# Fitting a helical minibinder to a DUF5329 protein

How does a small protein grip a surface that mixes positive charges, polar loops and exposed oily side chains? Burying hydrophobic groups is generally favorable, but stripping water from polar ones is costly unless they find new partners. That is the problem at this site on a DUF5329 family protein from *Algiphilus* sp.

Target sequence: MRRLRWGLLALILIVPPSAAAPVEEIRALIEDVAASDCRFYRNGEWHTAEAAAAHLRRKLRIARWMGRSGTAEDFIEQAGSRSSVSGERYRVQCTDEAPRDSADWLRELLRAVRATDDAGAAAR

Starting binder sequence: NKKKKIKKIIKKIKEVMKEIYKVIKKLEKLGKNKKHKKEDKEEELDDLIEVLINLFIQLINLA

Co-folded model of the target and the binder:
């Protein structure tokens, strides 16, 4: 008996649209910020992880209103890197380590998010 | 086409203006608050005003 190839056609149709993937990556990134045990420097003050995540959620809404559908890397560069008021770069401090550039730290998180997505896709 | 794009931009302008109003109300409520809390809300307002300006520029360029 010959196998029917209908299942292969269904798998081709399941390819996710690229526009949905960047937004989901950005949301996962923001959730990782909220769950972190770090503090975040902007505009002369250190903020909690929850406050930093809320700040990034506002930036994401703004980007969507401007019709920006760029990558998660674009979001980090445009919204997660520096203050529009002072021009000063955002910083993050996790544990007792020295503060570091938030954009660099966010790019590390993005790589971890993508590694998790690859493992999840393989498990399916 | 241009008419569909213009309608979308106008809808986004209305949404952004609602958010600007909310931020302005929050700033009025803060009144006597510390400088840094006001600066955070002022940054949010500046971001929204930039979006509004960009949307108006997009609208002008389509006309």
């Amino acid at each position: 008996m010959r196998r029917l190839r209908w299942g292969l056609l269904a798998l081709i149709l399941i390819v996710p649209p690229s526009a949905a993937a960047p937004v989901e990556e950005i949301r996962a990134l923001i959730e990782d910020v909220a769950a972190s045990d770090c503090r975040f420097y902007r505009n002369g003050e250190w903020h909690t992880a929850e406050a930093a995540a809320a700040h990034l959620r506002r930036k994401l809404r703004i980007a969507r209103w401007m019709g920006r559908s760029g990558t998660a890397e674009d979001f980090i560069e445009q919204a997660g890197s520096r203050s529009s008021v002072s021009g000063e770069r955002y910083r993050v401090q996790c544990t007792d380590e020295a503060p570091r550039d938030s954009a660099d730290w966010l790019r590390e998180l993005l790589r971890a998010v993508r590694a998790t997505d690859d493992a999840g896709a393989a498990a399916r | 086409n241009k008419k569909k794009k213009i309608k979308k931009i106008i809808k986004k302008i209305k949404e952004v203006m609602k958010e600007i109003y909310k931020v302005i109300k929050k700033l009025e409520k803060l009144g006597k608050n510390k400088k840094h809390k006001k600066e955070d809300k002022e940054e949010e307002l500046d971001d929204l005003i930039e979006v509004l300006i960009n949307l108006f520029i997009q609208l002008i360029n389509l006309a």

The 63-residue binder begins with no reliably predicted position on the target. Each design applies one or more swaps to the current lead, the best sequence so far. All structures and outcomes here come from computation, with no affinity measured.

## 1. E43→D

What happens when E43→D shortens an acidic side chain in the binder's second helix?

Result: The ranking is about the same, so the starting sequence stays. Aspartate keeps the charge with less reach, but neither version docks convincingly, leaving no contacts to compare.

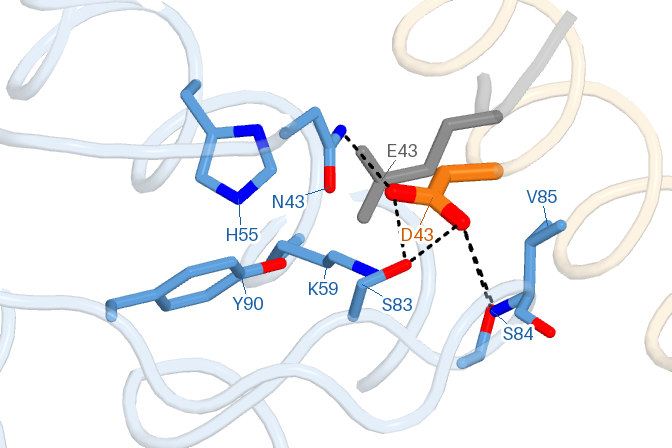
E43→D near target N43, K59, S83 and Y90, with the old side chain gray, the new one orange and target residues blue. Each close-up shows one of several predicted models, with close polar atoms joined by dashes; only those that persist from model to model count as bonds in the text.

## 2. E43→R

What about reversing that charge with E43→R?

Result: The design ranks lower and is dropped. Arginine might be repelled by this basic surface, though without a dependable model of either complex, that is a guess.

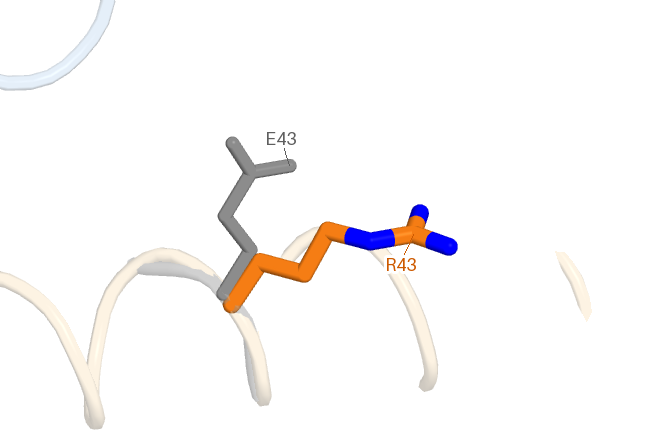
E43→R, with the old binder overlaid on the new pose and no target residue close enough to draw.

## 3. E39→L

How does E39→L, trading an acid for a hydrophobic residue one turn earlier, fare?

Result: The predicted effect is positive, and this becomes the current lead. The binder now takes a well-defined position, with L39 resting against target N43. Leucine favors helices and is easier to bury than glutamate, and either property could contribute.

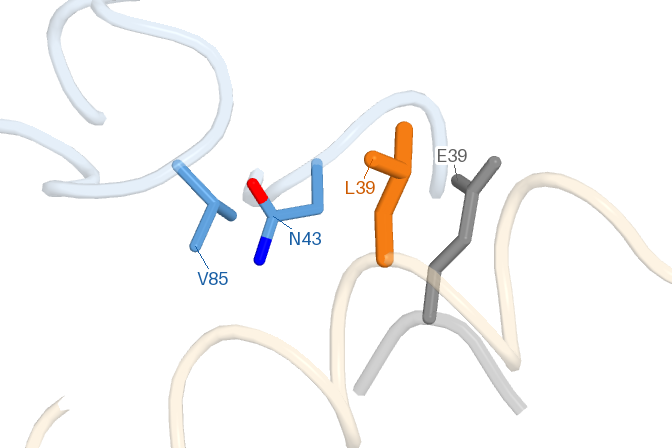
E39→L beside target N43 and V85.

## 4. E43→N

With L39 in place, what does the neutral amide of E43→N do?

Result: It ranks far worse. In the current lead, binder E43 forms a salt bridge with target K59, hydrogen-bonds to target N43, S83 and Y90, and lies against target S83 and V85. With asparagine, the docking becomes uncertain, suggesting that this network needs glutamate's charge, its reach or both.

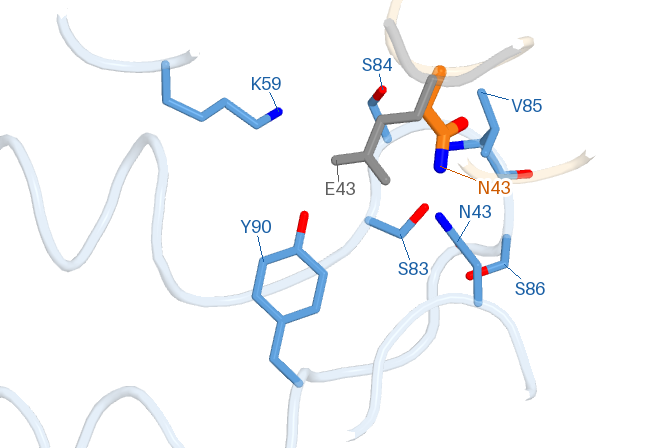
E43→N overlaid on the earlier pose, among target N43, K59, S83, V85 and Y90.

## 5. D40→Y

What follows when D40→Y puts an aromatic ring next to binder L39?

Result: The swap is predicted to impair binding severely. D40 pairs with the charge of target R42 and hydrogen-bonds to target N43, whereas the variant has no trustworthy placement. Lost charge and added bulk may both matter.

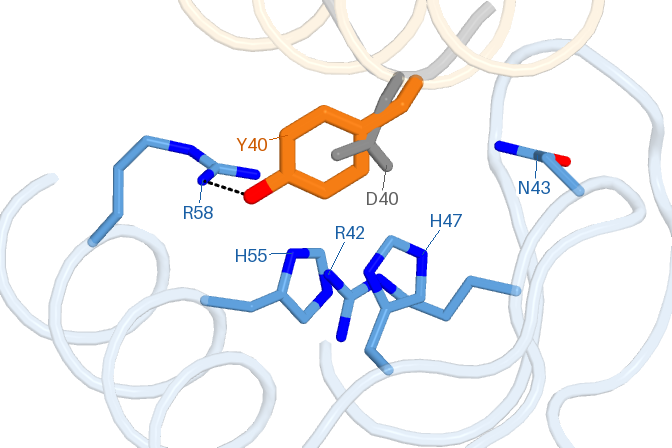
D40→Y near target R42, N43 and H47.

## 6. D40→S

How does a small polar residue, D40→S, do in the same spot?

Result: This design ranks worse, so D40 stays. Serine hydrogen-bonds to target R42, but the salt bridge and the bond to target N43 disappear. Binder E43 also loses its hydrogen bond to target S83, while binder D46 gains contact with target V85. Both replacements point to a preference for negative charge here.

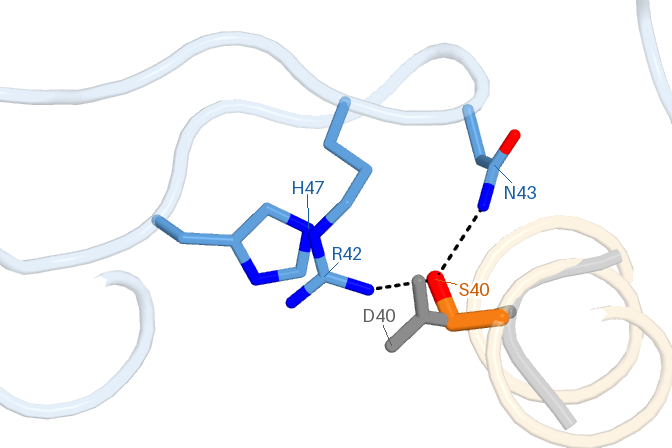
D40→S with target R42, N43 and H47.

## 7. V51→A

What does trimming a side chain farther along the second helix, V51→A, change?

Result: It is expected to help greatly, and the design becomes the current lead. Valine touches target I62, W65 and M66, while alanine touches only M66. However, binder D47 now nestles against target K59, binder L48 meets target I62, and binder Q58 hydrogen-bonds to the backbone of target M66. The smaller residue probably lets the whole helix sit more snugly.

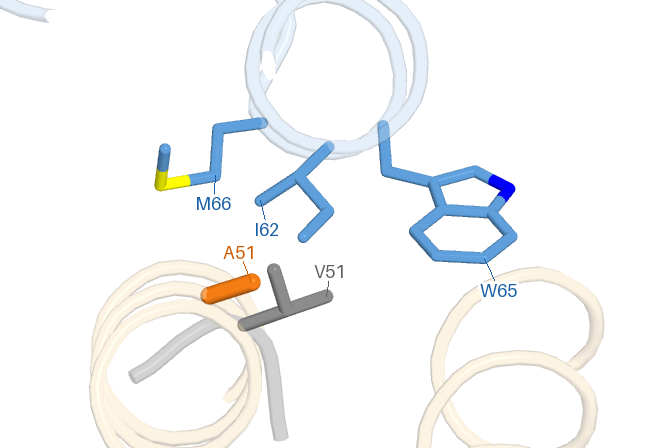
V51→A facing target I62, W65 and M66.

## 8. K4→E + K37→Q + D47→G + L62→A

How does K4→E + K37→Q + D47→G + L62→A, spanning both helices, compare?

Result: The combination ranks higher, and all four swaps carry forward. Binder positions 4 and 62 have no lasting target contact before or after, and Q37 only grazes target E45. G47 gives up aspartate's salt bridge to target K59 and merely brushes target I62. Elsewhere, binder E50 gains packing against target M66, and binder L55 against target W65. That may outweigh the lost bridge, but no single swap can take the credit.

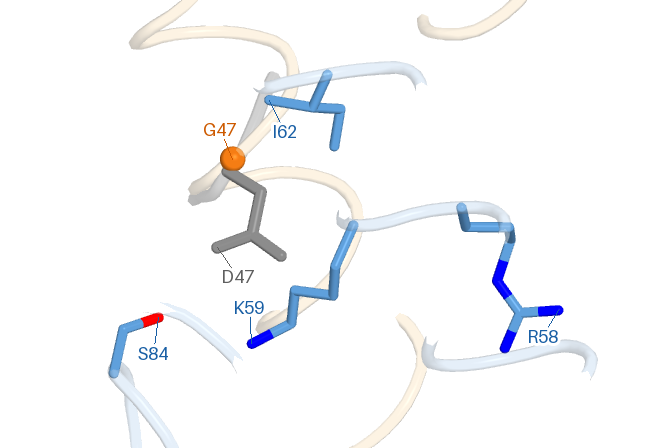
D47→G near target R58, K59, I62 and S84.

## 9. H36→G

What if H36→G removes a side chain early in the second helix?

Result: The predicted effect is negative. Histidine hydrogen-bonds to the backbone of target N43 and leans on target G44 and E45, while glycine scarcely reaches that stretch. Binder D46 also loses its bond to target S84, although D40 gains packing on target R42. The ring seems to steady this end of the interface.

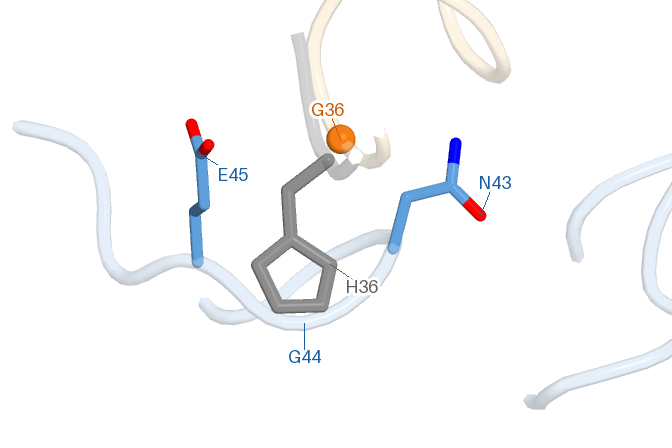
H36→G beside target N43, G44 and E45.

## 10. K18→S

What comes of K18→S, which removes a positive charge from the first helix?

Result: The ranking hardly moves, and the current lead is kept. Neither residue makes consistent contact with the target, which fits the neutral outcome.

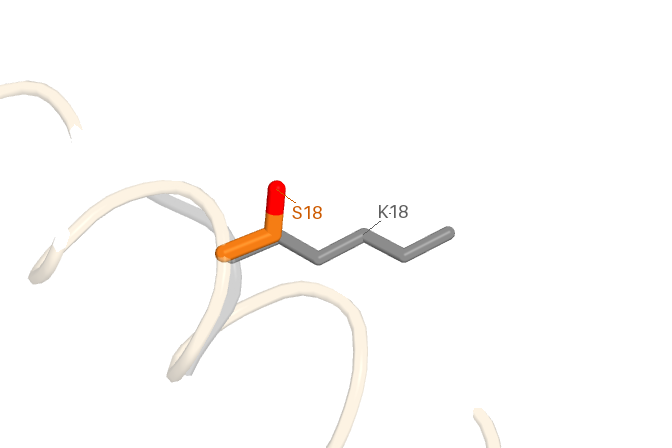
K18→S, with no target residue near enough to draw.

## 11. A51→Y

How does A51→Y, offering a ring to the target's hydrophobic patch, perform?

Result: It ranks much lower. Tyrosine reaches target W65 as well as M66, and binder E42 picks up target V85. But binder K12 and E15 lose their hold on W65, so the ring appears to displace the first helix from that tryptophan.

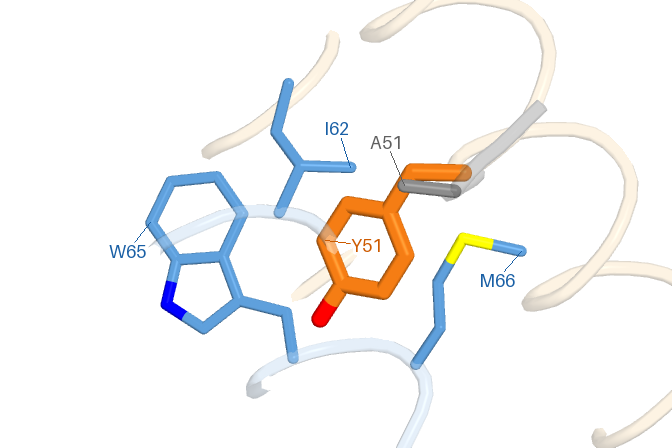
A51→Y with target I62, W65 and M66.

## 12. Q58→R

What does Q58→R, a longer, charged residue near the binder's end, do?

Result: The swap is expected to hurt. The backbone hydrogen bond moves from target M66 to W65, and binder E19 loses its salt bridge with target R61. New packing, of binder E19 on target W65 and binder E43 on target K59, apparently fails to compensate.

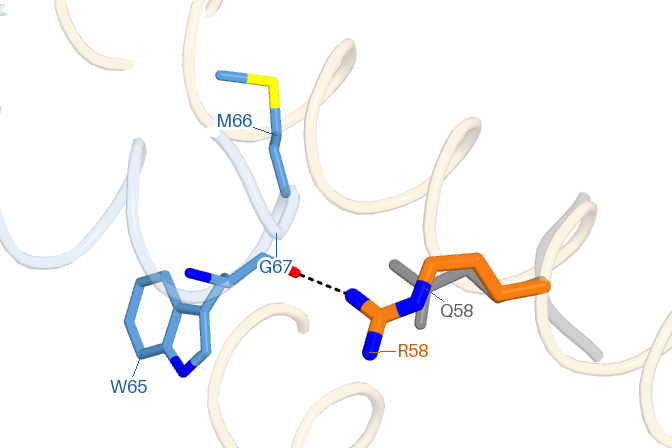
Q58→R beside target W65, M66 and G67.

## 13. L39→I + D40→R + D46→H + E50→R

What happens when L39→I + D40→R + D46→H + E50→R makes the second helix more positive?

Result: Predicted binding suffers badly. In the current lead, binder D40 and E50 pair with target R42 and R68, binder D46 bonds to target S84, and L39 touches target N43. The variant cannot be placed with confidence. Arginines facing arginines are a plausible cause, though the swaps are not tested separately.

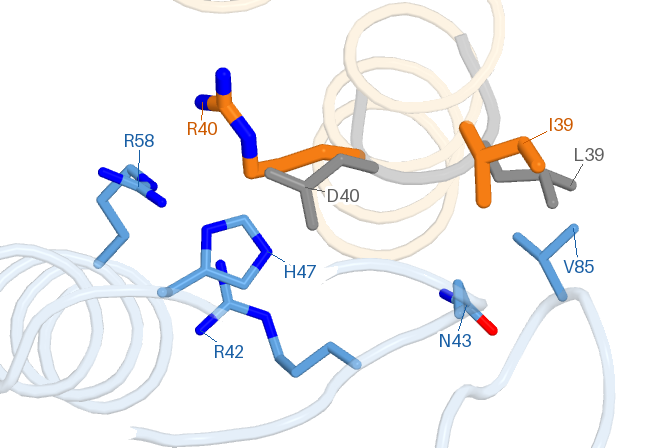
D40→R + L39→I near target R42, N43 and V85.

## 14. A51→R

How does the long, flexible side chain of A51→R fare?

Result: The design ranks far worse. Alanine's contact with target M66 gives way to an uncertain complex. Arginine brings charge to an oily patch, but taken with valine and tyrosine, it suggests that size is the shared problem.

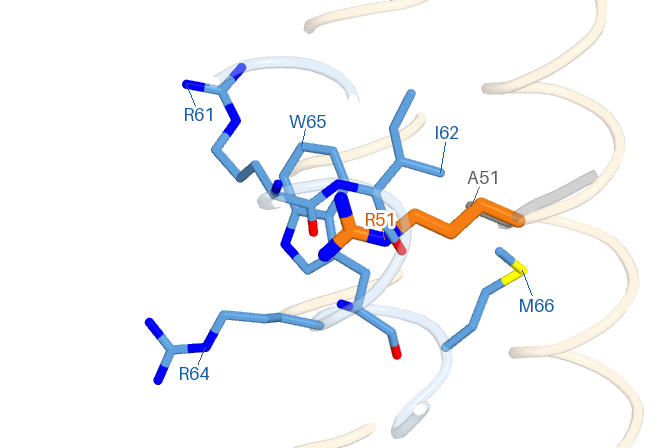
A51→R overlaid on the earlier pose, near target R61, I62, W65 and M66.

## 15. E15→V + E19→I + Q37→N + L39→Q

What if E15→V + E19→I + Q37→N + L39→Q makes the first helix oilier and the second more polar?

Result: The predicted effect is strongly negative, and no reliable docking remains. In the current lead, E15 hydrogen-bonds to target W65, E19 pairs with target R61, Q37 grazes target E45, and L39 rests on target N43. Valine and isoleucine cannot supply those polar links, but losing leucine could matter as much.

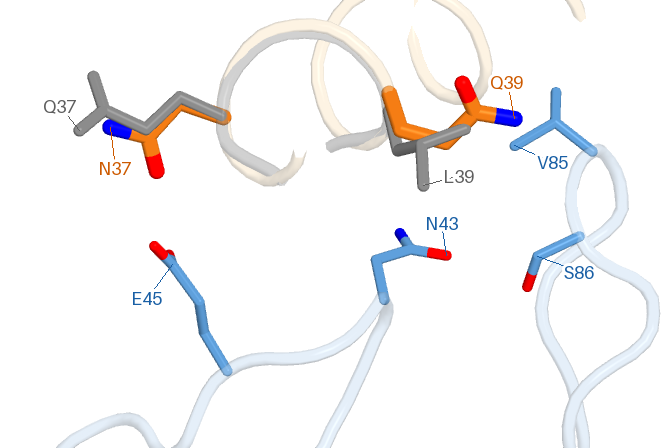
L39→Q + Q37→N overlaid on the earlier pose, near target N43, E45 and V85.

## 16. L55→Q

What does L55→Q, a polar residue of similar size late in the second helix, change?

Result: It ranks far lower. Leucine's packing against target W65 becomes a hydrogen bond to that residue's backbone. Binder E19 gains contact with W65, but binder E43 loses its bond to target S83 and its packing on target V85. The tryptophan seems better served by a hydrophobic neighbor.

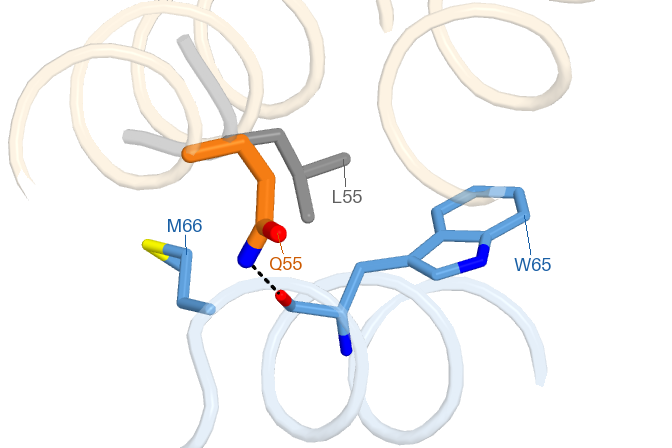
L55→Q beside target W65 and M66.

## What this target wants

Design 8 is the overall best, ranking far above the start with a confidently predicted interface. It carries K4→E + K37→Q + E39→L + D47→G + V51→A + L62→A.

Final binder sequence: NKKEKIKKIIKKIKEVMKEIYKVIKKLEKLGKNKKHQKLDKEEELDGLIEALINLFIQLINAA

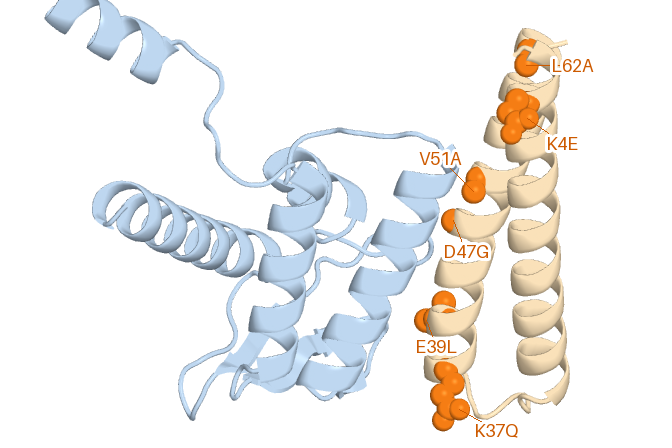
The final complex, with the target pale blue, the binder pale orange and side chains that differ from the start as orange spheres.

The predictions favor acids opposite the target's basic residues. The clearest cases are binder D40 facing target R42, and binder E43 linking target K59 with the nearby loops. Binder E19, E44 and E50 pair with target R61, R58 and R68, respectively, though none is tested alone.

Around target N43, the models prefer histidine at binder position 36 and leucine at 39. At the target's I62, W65 and M66 patch, they favor a small alanine at binder position 51, a hydrophobic leucine at 55 and a hydrogen-bonding glutamine at 58. Binder L48 and N54 add packing, while K12, E15 and V16 cover target W65 from the first helix.

The predictions argue against bulk at binder position 51, a polar replacement for L55, and removing the acids at 40 and 43.